The site posed a mixed chemical problem: a greasy patch on a helical face, bordered by lysine and arginine side chains on one side and by a polar loop containing an acid on the other. A binder had to bury oily side chains in the middle while answering charge at the rim. The target was a TetR/AcrR family transcriptional regulator from Streptococcus, and the binder was an antibody Fv with a heavy chain (HC) and a light chain (LC). Binding was never measured here; the structures and the effects described all came out of a structure prediction model.

Target sequence: MRKEALTETQKDIQQAFITLWGTIPANKIRVKGVCEATPIARSTFYTYYDSIEELKADIEERTIQDLVAINRKLFRRPIQQVTDILFVETTLAYVTAHHHIFHAFLVAQTNLAFTELWKRAIKEEFSLLFRDNGIRKDDFLLEIFAASVVAAISYQLKKPEMSLDSKDINQLIFKILS
Starting binder sequence: VH: QVQLVQSGAEVKKPGSSVKVSCKASGGDILKFAISWVRQAPGQGLEWMGWIIAILDMTNYAQKFQGRVIITADESSNTAYMELNSLKSEDTAVYYCAKNDIRLYFSSDDDDDDQPDIWGQGTMVTVSS VL: DIVLTQTPLSLPVSLGDQASISCRSSQSLLDSNRKIFFHWYLQKPGQSPKLLIYKISNRYSGVPDRFSGSGSGTDFTLKISRVEAEDLGVYFCSQHAIFKSVTFGAGTKLELK

Folding the sequences together gives this model.
Amino acid sequence: MRKEALTETQKDIQQAFITLWGTIPANKIRVKGVCEATPIARSTFYTYYDSIEELKADIEERTIQDLVAINRKLFRRPIQQVTDILFVETTLAYVTAHHHIFHAFLVAQTNLAFTELWKRAIKEEFSLLFRDNGIRKDDFLLEIFAASVVAAISYQLKKPEMSLDSKDINQLIFKILS
Amino acid sequence: QVQLVQSGAEVKKPGSSVKVSCKASGGDILKFAISWVRQAPGQGLEWMGWIIAILDMTNYAQKFQGRVIITADESSNTAYMELNSLKSEDTAVYYCAKNDIRLYFSSDDDDDDQPDIWGQGTMVTVSS
Amino acid sequence: DIVLTQTPLSLPVSLGDQASISCRSSQSLLDSNRKIFFHWYLQKPGQSPKLLIYKISNRYSGVPDRFSGSGSGTDFTLKISRVEAEDLGVYFCSQHAIFKSVTFGAGTKLELK
């Protein structure tokens, strides 16, 4: 399912929200504050979003949809070895390209809704990958695998001086699925 | 071994366009960052832009913004660079070069999946 | 954006000489939040550039140990301990800022006196 492309105004609104999420408590983020930070009139905000919650959900859903689309491109390729699908490397590349969102939601002020959406998406995409290859994996193992991916990324974002080697991450997380 | 094979030399008139192809073998173009670099006769190397197809991302050097289009076709395992509104100063050899995404996120080792492979180059001559 | 300045632009040598090529970046390449990589290439006449040294100091497969790279921050050096005829050509430094840009130095022509 594809969402319509963001307008330039929507991009500005989303950027303002992410900046506020990274700098003030979530319960203090108001439509007024987002409008001032963009800047836009309140009527312009309401052209695109009914509430702060709708804006937040739009950012979350679009981000996760991008990650799912990447995974589906990777998983359509013939798989000879699990490490050859480059899942960890492409996830790290996407996170690096969208650092501001992931840093805000995983480091500056944890967004539990985003974290749960991401883990669910990883679990679903790998469940489909294994099913399509005639393999059944225990639900618990998929749950732990998805949680481990998000934990590794969060750790790297919290400790950028501790550059994690994707080979080590691959070895660790795919051992869960063996 | 990954190899990049480019399309043949072209002679173009000013104001026209050129589209150079770069076909990968021994690897999946979806997993590469493909750069396009040109070299005018007797001059140095000039980066034009790159594409990372798996991320649906392109980025262009400011000098070429609005004139260059870099694409990738997964089914033919081929990247393309199109340069529009050609001028005589666009006469150059055009190279594609790949970088493996793994280079950015893993420690180096001494295997054949090395960070950087270049195509043979494509001469584009723009003359009236 | 990052500018790489190579010195010298021409380096005449005799076979057996030690050669040293410098490359200076307009900005520090040390950034834990950004992946910025520094490489050296050799281009021989009629050929495409070929990787010599990647990530500052790692020799690419098949590159003789007479080549060494060093540096950090803004200053980088390629050294050749004993120049051989096959080493002649143009040397380029480069930086690769992940998802941003690639920059090349102007080149250093290593040539016989």
């Amino acid at each position: 399912m594809r969402k319509e492309a963001l307008t330039e105004t929507q991009k500005d609104i989303q950027q303002a929200f992410i900046t506020l999420w990274g700098t003030i408590p979530a319960n203090k983020i108001r439509v007024k504050g987002v409008c001032e930070a963009t800047p836009i009139a309140r009527s312009t905000f309401y052209t695109y979003y009914d509430s702060i919650e709708e804006l937040k959900a739009d950012i979350e859903e679009r981000t996760i949809q991008d990650l799912v689309a990447i995974n589906r491109k990777l998983f359509r390729r013939p798989i000879q070895q699990v490490t050859d699908i480059l899942f960890v490397e492409t996830t790290l590349a996407y996170v690096t390209a969208h650092h501001h969102i992931f840093h805000a939601f995983l480091v500056a002020q944890t967004n539990l809704a985003f974290t749960e959406l991401w883990k669910r998406a990883i679990k679903e995409e790998f469940s489909l990958l294994f099913r399509d290859n005639g393999i059944r994996k225990d639900d618990f193992l998929l749950e732990i695998f998805a949680a481990s991916v998000v934990a590794a990324i969060s750790y790297q974002l919290k400790k950028p001086e501790m550059s994690l080697d994707s080979k080590d991450i691959n070895q660790l997380i795919f051992k869960i699925l063996s | 071994q990954v190899q990049l094979v480019q399309s043949g030399a072209e002679v173009k008139k000013p104001g026209s366009s050129v589209k150079v192809s770069c076909k990968a073998s021994g690897g999946d173009i979806l997993k590469f960052a493909i750069s396009w670099v040109r070299q005018a006769p007797g001059q140095g190397l000039e980066w034009m832009g790159w594409i990372i197809a798996i991320l649906d991302m392109t980025n262009y050097a400011q000098k070429f913004q609005g004139r260059v289009i870099i694409t990738a076709d997964e089914s033919s395992n081929t990247a393309y660079m199109e340069l529009n509104s050609l001028k005589s100063e666009d006469t150059a050899v055009y190279y594609c070069a790949k970088n493996d995404i793994r280079l950015y996120f893993s420690s180096d080792d001494d295997d054949d999946d090395q960070p950087d492979i270049w195509g043979q180059g494509t001469m584009v001559t723009v003359s009236s | 954006d990052i500018v790489l300045t190579q010195t010298p632009l021409s380096l005449p040598v005799s076979l057996g000489d030690q050669a040293s090529i410098s490359c200076r970046s307009s900005q520090s390449l040390l950034d834990s939040n950004r992946k910025i990589f520094f490489h050296w290439y050799l281009q021989k006449p009629g050929q495409s550039p070929k990787l010599l040294i990647y990530k500052i100091s790692n020799r690419y497969s098949g590159v003789p140990d007479r080549f060494s790279g060093s540096g950090s921050g803004t200053d980088f050096t390629l050294k050749i301990s004993r120049v051989e005829a096959e080493d002649l050509g143009v040397y380029f430094c480069s930086q690769h800022a992940i998802f941003k840009s690639v920059t090349f130095g102007a080149g250093t022509k290593l040539e016989l006196k």

Residues are numbered sequentially along each chain shown. In the starting model, HC Ile54 and Leu55 in CDR-H2 covered the target's greasy patch around Ile70, Leu74, Ala93 and Tyr94. HC Phe105 in CDR-H3 lay on Leu92 and Ala93, and LC Phe99 in CDR-L3 on Ala93, Thr96 and Ala97. At the rim, HC Asp28 and Glu74 paired with target Arg77, HC Asp109 paired with Lys167, and HC Ser107 hydrogen-bonded to Asp165. Each step below was compared with the working design, which at first was this starting binder.

Step 1 combined two HC mutations, lysine 31 to leucine in CDR-H1 and leucine 55 to isoleucine in CDR-H2. Lys31 had hydrogen-bonded to the backbone of target Asp84 and touched Leu86; Leu55 had covered Ile70, Ala93 and Tyr94. Predicted affinity rose, and both mutations were carried forward. Leu31 kept Leu86 but lost the hydrogen bond, while Ile55 kept all three of its neighbors. An oily side chain may suit Leu86 better than a charged one, but the contacts, fewer overall, did not account for the gain.

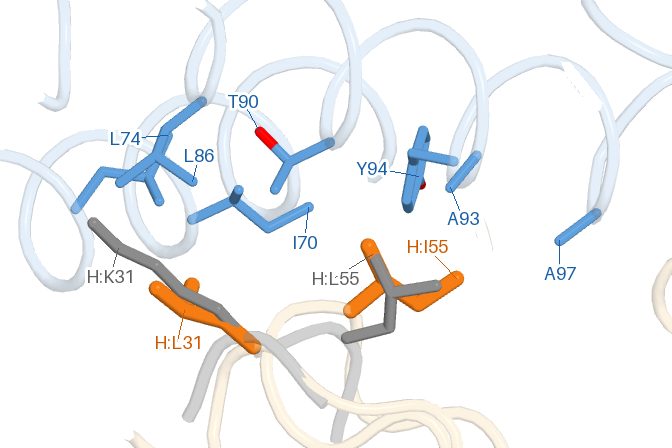
HC lysine 31 to leucine and leucine 55 to isoleucine, near target Leu86 and the Ile70, Ala93 and Tyr94 patch; old side chains are gray, new ones orange and target residues blue. In every panel, a dashed line is a polar contact in that particular model; only those that persist from model to model count as bonds in the text.

Step 2 changed HC leucine 31 to aspartate and HC isoleucine 55 to leucine. In the working design, Leu31 rested on target Leu86 and Ile55 on Ile70, Ala93 and Tyr94. Computed binding went down, so the working design stayed as it was. Asp31 formed a salt bridge with Arg77, but HC Glu74 lost its own, and the contact with Leu86 disappeared. Leu55 touched the same residues as before. The new acid probably replaced one charge pair with another at the expense of an oily contact.

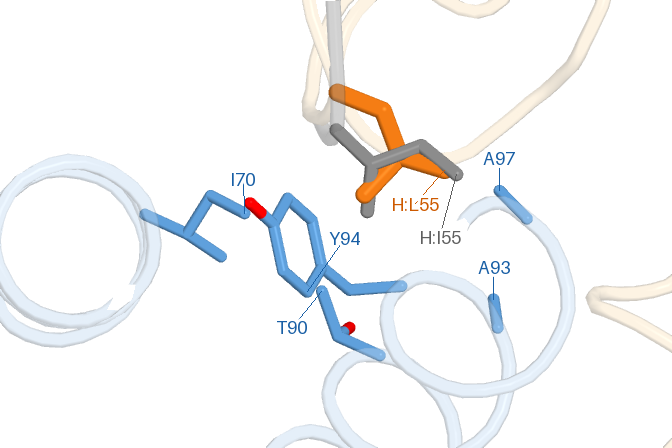
HC isoleucine 55 to leucine, beside target Ile70, Ala93 and Tyr94.

Step 3 paired HC isoleucine 55 to arginine with HC aspartate 112 to phenylalanine in CDR-H3. Ile55 sat on the Ile70, Ala93 and Tyr94 patch, and Asp112 formed a salt bridge with target Lys167. The variant was far inferior by the score and was dropped. Neither new side chain could be placed with confidence. A likely reason is that one mutation put charge against an oily patch while the other removed charge facing a lysine; their shares could not be separated.

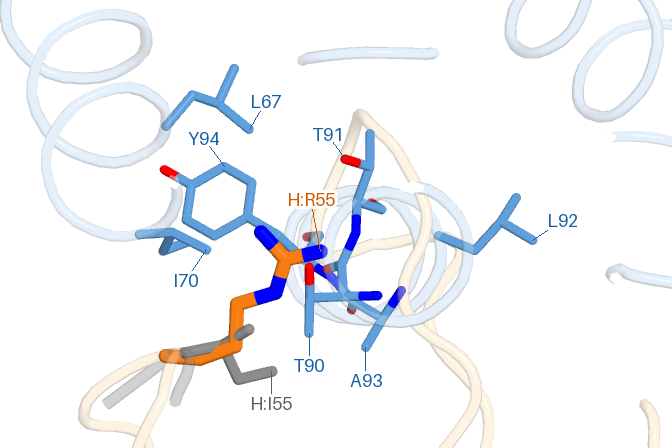
HC isoleucine 55 to arginine, laid onto the earlier design's pose near target Ile70, Ala93 and Tyr94.

Step 4 changed HC isoleucine 54 to phenylalanine and HC phenylalanine 105 to valine. Ile54 contacted target Lys73, Leu74 and Thr90; Phe105 lay on Leu92 and shared a backbone-to-backbone hydrogen bond with Ser166. The pair was predicted to diminish binding severely, and the working design was retained. Phe54 touched Ile70 and Thr90 but no longer Lys73 or Leu74. Val105 held no steady contact, and HC Ser107 lost its backbone hydrogen bond to Asp165. Valine was probably too small to replace the phenylalanine ring, though the larger residue at 54 may also have contributed.

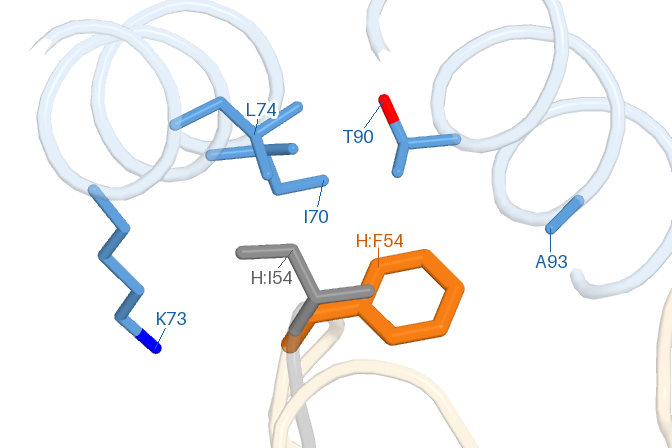
HC isoleucine 54 to phenylalanine, among target Ile70, Lys73, Leu74 and Thr90.

Step 5 introduced HC leucine 31 to alanine and HC aspartate 110 to asparagine. Leu31 touched target Leu86, and Asp110, in CDR-H3, formed a salt bridge with Lys167. Predicted affinity fell, and neither mutation was kept. Both new residues lacked steady contacts, although HC Arg102 gained a salt bridge with Glu89. Alanine was probably too short to cover Leu86, and asparagine has no charge to offer Lys167.

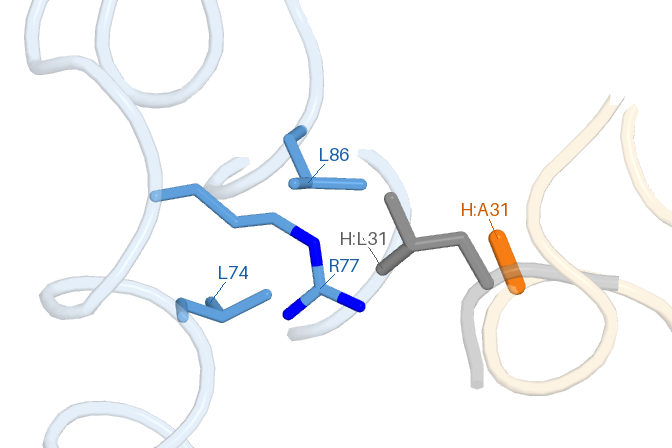
HC leucine 31 to alanine, near target Leu86, Leu74 and Arg77.

Step 6 joined HC isoleucine 55 to valine with HC phenylalanine 105 to tryptophan. Ile55 covered Ile70, Ala93 and Tyr94, while Phe105 contacted Leu92 and hydrogen-bonded through its backbone to that of Ser166. By the score the result was inferior, and the working design stood. Val55 kept its three neighbors. Trp105 reached Leu92, Thr96 and Gln156 and hydrogen-bonded to Thr96, but the backbone link to Ser166 was gone, as was one of HC Ser107's hydrogen bonds to Asp165. Those losses may have outweighed the wider aromatic contact.

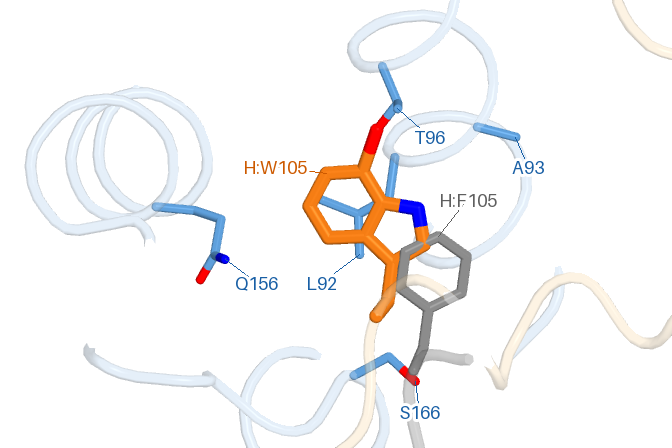
HC phenylalanine 105 to tryptophan, beside target Leu92, Thr96, Gln156 and Ser166.

Step 7 combined HC phenylalanine 105 to tryptophan with HC aspartate 112 to asparagine. Phe105 had the Leu92 and Ser166 contacts just described, and Asp112 formed a salt bridge with Lys167. Computed binding was essentially unchanged, and the working design was not replaced. Trp105 covered Leu92 and Thr96, again without the backbone link, and Asn112 merely grazed Glu89. Tryptophan, a large aromatic like phenylalanine, therefore seemed tolerable at 105, which shifts some suspicion for step 6 onto valine 55 without proving it.

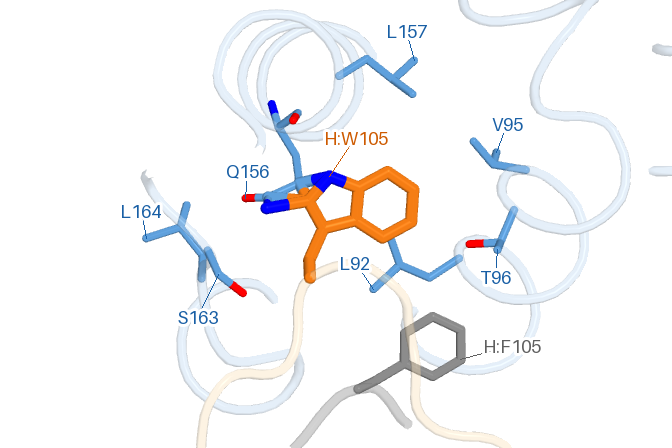
HC phenylalanine 105 to tryptophan, with the old binder laid onto the new pose near target Leu92 and Thr96.

Step 8 changed HC isoleucine 54 to leucine and HC serine 107 to glycine. Ile54 touched Lys73, Leu74 and Thr90; Ser107 hydrogen-bonded to Asp165 through both its backbone and its side chain. The pair was predicted to diminish binding and was set aside. Leu54 kept the same neighbors, but Gly107 held nothing steadily, and HC Phe105 lost its backbone link to Ser166. HC Arg102 gained a salt bridge with Glu89. Glycine has no side chain with which to hold Asp165, a plausible part of the loss.

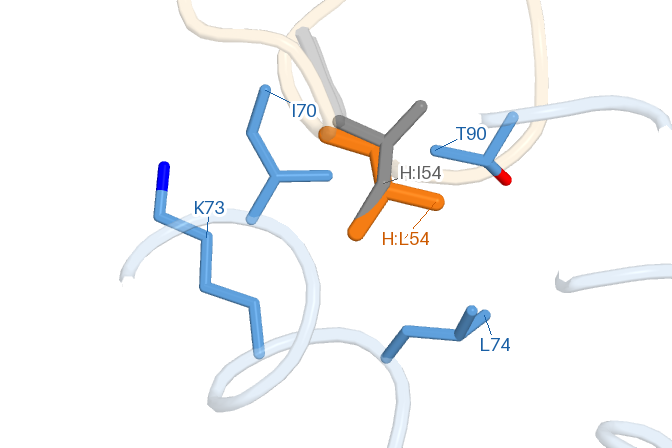
HC isoleucine 54 to leucine, against target Lys73, Leu74 and Thr90.

Step 9 again changed HC isoleucine 54 to leucine, now with HC aspartate 110 to glutamate. Ile54 had the contacts given above, and Asp110 formed a salt bridge with Lys167. Computed binding went down, and the working design remained. Leu54 now touched only Thr90, and Glu110 had no steady contact. HC Ala53 gained a backbone hydrogen bond to Lys73, but HC Phe105 lost its link to Ser166. Glutamate carries the same charge as aspartate, so its greater length may have been the difficulty.

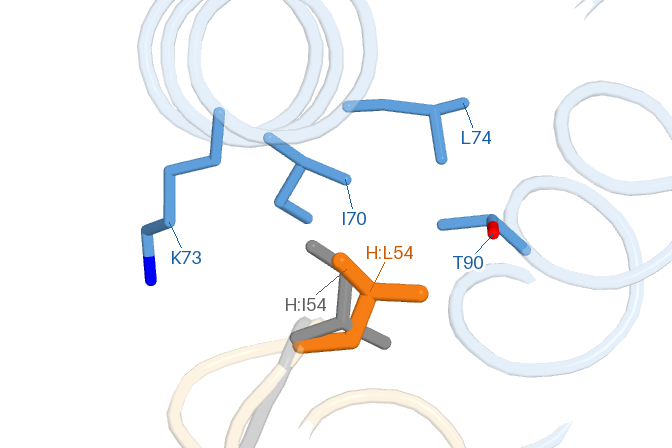
HC isoleucine 54 to leucine, this time alongside glutamate 110, near target Lys73, Leu74 and Thr90.

Step 10 paired HC aspartate 28 to glutamate, in CDR-H1, with LC phenylalanine 99 to leucine. Asp28 formed a salt bridge with Arg77, and Phe99 lay on Ala93 and Thr96. Predicted affinity held level, and neither mutation was carried forward. Glu28 kept the salt bridge; Leu99 touched Thr96 and Ala97. HC Ser107 lost its backbone hydrogen bond to Asp165. Each mutation preserved the character of the original side chain, acidic or oily, which probably explains the small effect.

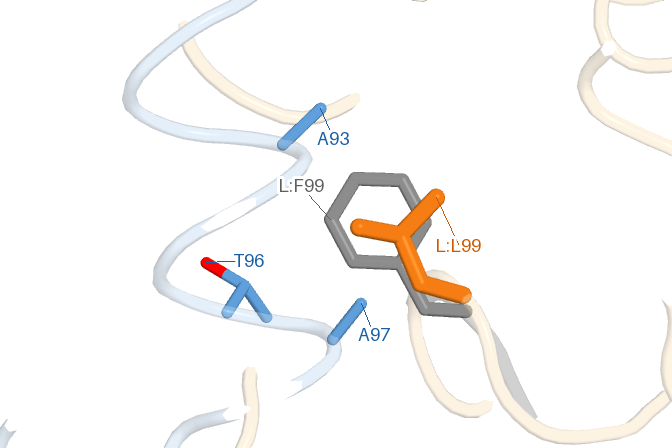
LC phenylalanine 99 to leucine, near target Ala93, Thr96 and Ala97.

Step 11 changed HC aspartate 28 to tryptophan and LC lysine 35 to serine, in CDR-L1. Asp28 formed its salt bridge with Arg77, while Lys35 only brushed Ser163. The score barely distinguished the variant from the working design, which stayed in place. Trp28 spread over Lys73, Leu74 and Arg77, and Ser35 had no steady contact. HC Glu74 lost its salt bridge with Arg77, and HC Arg102 gained one with Glu89. The broad aromatic contact may have compensated for the missing acid.

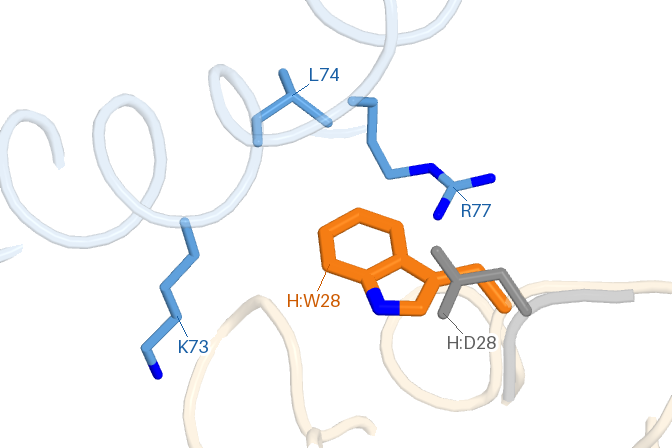
HC aspartate 28 to tryptophan, over target Lys73, Leu74 and Arg77.

Step 12 joined HC serine 106 to alanine with LC phenylalanine 99 to leucine. Ser106 was in only light contact with Asp165 and Ser166; Phe99 lay on Ala93 and Thr96. Computed binding did not move appreciably, and the working design was kept. Ala106 still grazed Ser166, and Leu99 held Thr96. Little contact was at stake at 106, and leucine remained oily at 99, consistent with the flat result.

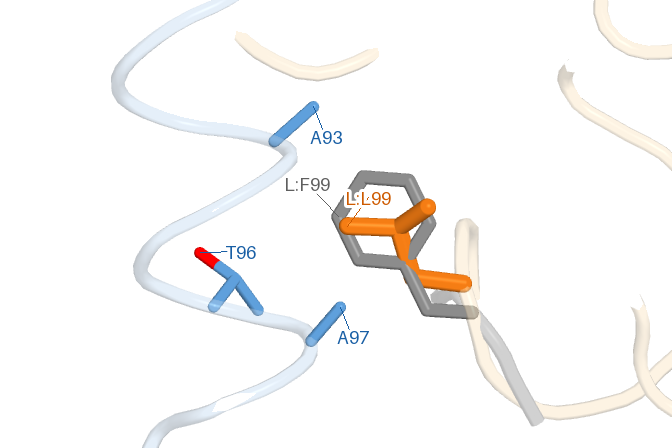
LC phenylalanine 99 to leucine, this time alongside alanine 106, near target Ala93, Thr96 and Ala97.

Step 13 turned two neighboring HC residues, phenylalanine 105 and serine 106, into tyrosines. Phe105 contacted Leu92 and was linked by backbone to Ser166; Ser106 lightly touched Asp165 and Ser166. Predicted affinity was about the same, and the working design did not change. Tyr105 only skimmed Leu164, Asp165 and Ser166, Tyr106 stayed near its old neighbors, and HC Ser107 lost its backbone hydrogen bond to Asp165. With so much contact gone, the model's contacts did not explain why the score held.

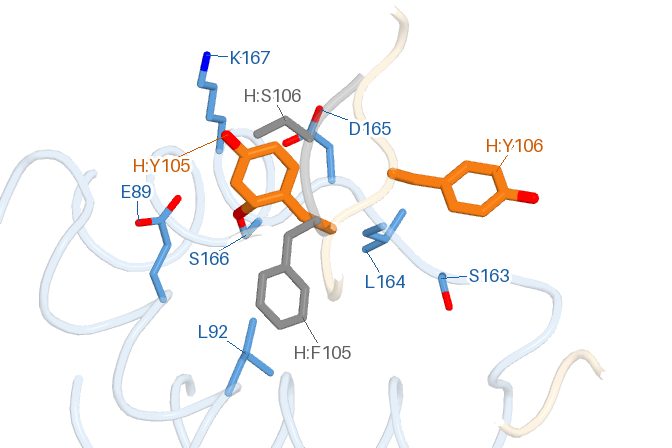
HC phenylalanine 105 and serine 106 to tyrosine, near target Leu92, Leu164, Asp165 and Ser166.

Step 14 combined HC isoleucine 101 to leucine with HC serine 107 to asparagine, both in CDR-H3. Ile101 had no steady contact, and Ser107 hydrogen-bonded to Asp165 through backbone and side chain. The pair was predicted to boost binding, and both mutations entered the working design. Leu101 grazed Ala93, and Asn107 kept only the backbone hydrogen bond. HC Asp100 and Asp108 also came close to the like-charged Glu89 and Asp165, so the contacts did not explain the gain.

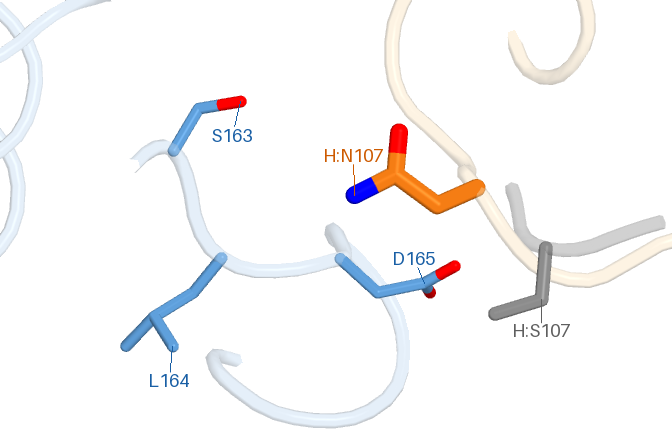
HC serine 107 to asparagine, beside target Ser163, Leu164 and Asp165.

Step 15 changed HC phenylalanine 32 to tyrosine, in CDR-H1, and LC arginine 34 to glycine, in CDR-L1. Neither old residue had a steady contact with the target. The variant was superior by the score, and both mutations were carried forward. Tyr32 still made no steady contact, while Gly34 grazed Pro160 and Ser163. The close approaches of HC Asp100 to Glu89 and HC Asp108 to Asp165 were gone; relief of that repulsion may have helped, though neither mutation could be credited alone.

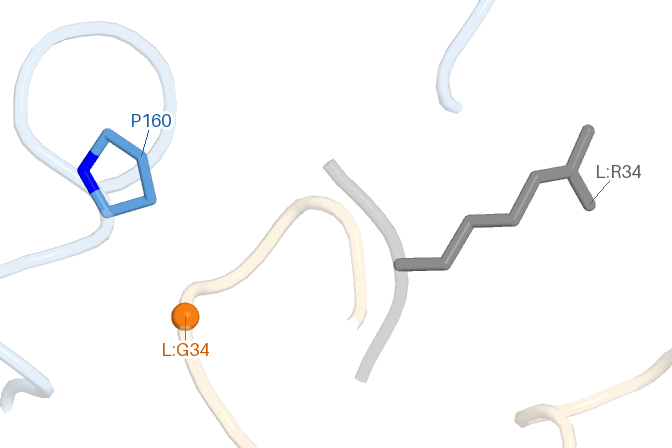
LC arginine 34 to glycine, with the old binder laid onto the new pose near target Pro160.

Step 16 paired HC serine 106 to aspartate with LC phenylalanine 99 to aspartate. In the updated working design, Ser106 hydrogen-bonded to Asp165, and Phe99 covered Ala93, Thr96 and Ala97. Predicted affinity fell, and the working design was left alone. Asp106 hydrogen-bonded to Ser166 but crowded the like-charged Asp165, and Asp99 lost all steady contact. HC Phe105 and Asn107 also lost backbone hydrogen bonds to the loop. Acid beside acid, and acid in place of an oily ring, were both plausible causes.

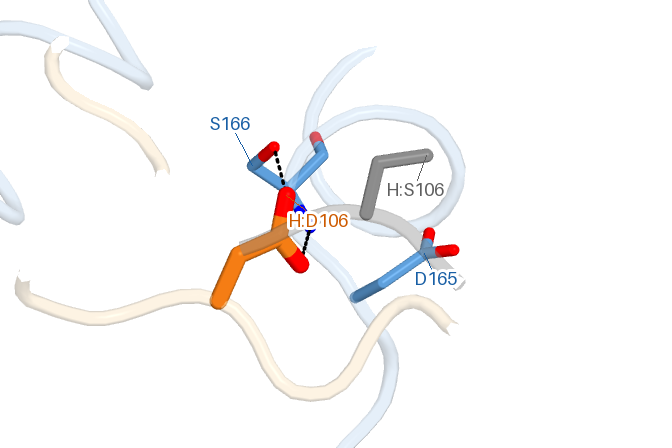
HC serine 106 to aspartate, with the old binder laid onto the new pose near target Asp165 and Ser166.

The best design overall was the one reached at step 15, with HC Leu31, Tyr32, Ile55, Leu101 and Asn107 and LC Gly34. Its computed binding was far above that of the starting binder.

Final binder sequence: VH: QVQLVQSGAEVKKPGSSVKVSCKASGGDILLYAISWVRQAPGQGLEWMGWIIAIIDMTNYAQKFQGRVIITADESSNTAYMELNSLKSEDTAVYYCAKNDLRLYFSNDDDDDDQPDIWGQGTMVTVSS VL: DIVLTQTPLSLPVSLGDQASISCRSSQSLLDSNGKIFFHWYLQKPGQSPKLLIYKISNRYSGVPDRFSGSGSGTDFTLKISRVEAEDLGVYFCSQHAIFKSVTFGAGTKLELK

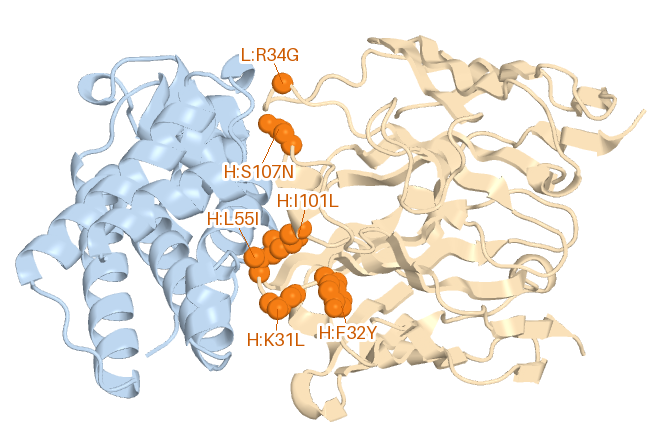
The whole final complex, target in pale blue and binder in pale orange, with the side chains that differ from the start as orange spheres.

Taken together, the predictions favored an oily center with a charged rim. HC 54 and 55 carried the center: isoleucine was the best residue tried at each, and arginine at 55 was part of a severe loss. HC 31 favored leucine over aspartate or alanine, as cover for target Leu86. HC 105 appeared to want a large aromatic side chain, since the variant with valine fell sharply while tryptophan and tyrosine each appeared in variants that held level. LC 99 accepted phenylalanine or leucine, but aspartate there accompanied a loss.

At the rim, an acid at HC 28 suited Arg77, although tryptophan also served. The CDR-H3 aspartates offered partners for Lys167, and their replacements at 110 appeared only in weaker variants, whereas asparagine at 112 was tolerated in one pairing. Near Asp165, HC 107 favored a polar side chain, asparagine or serine, over glycine, and HC 106 tolerated small or aromatic residues better than an acid. The things to avoid were charge facing the oily patch, undersized side chains at HC 31 and 105, and acids crowding Glu89 or Asp165. Because every step joined two mutations, these preferences remain computed tendencies, not isolated effects.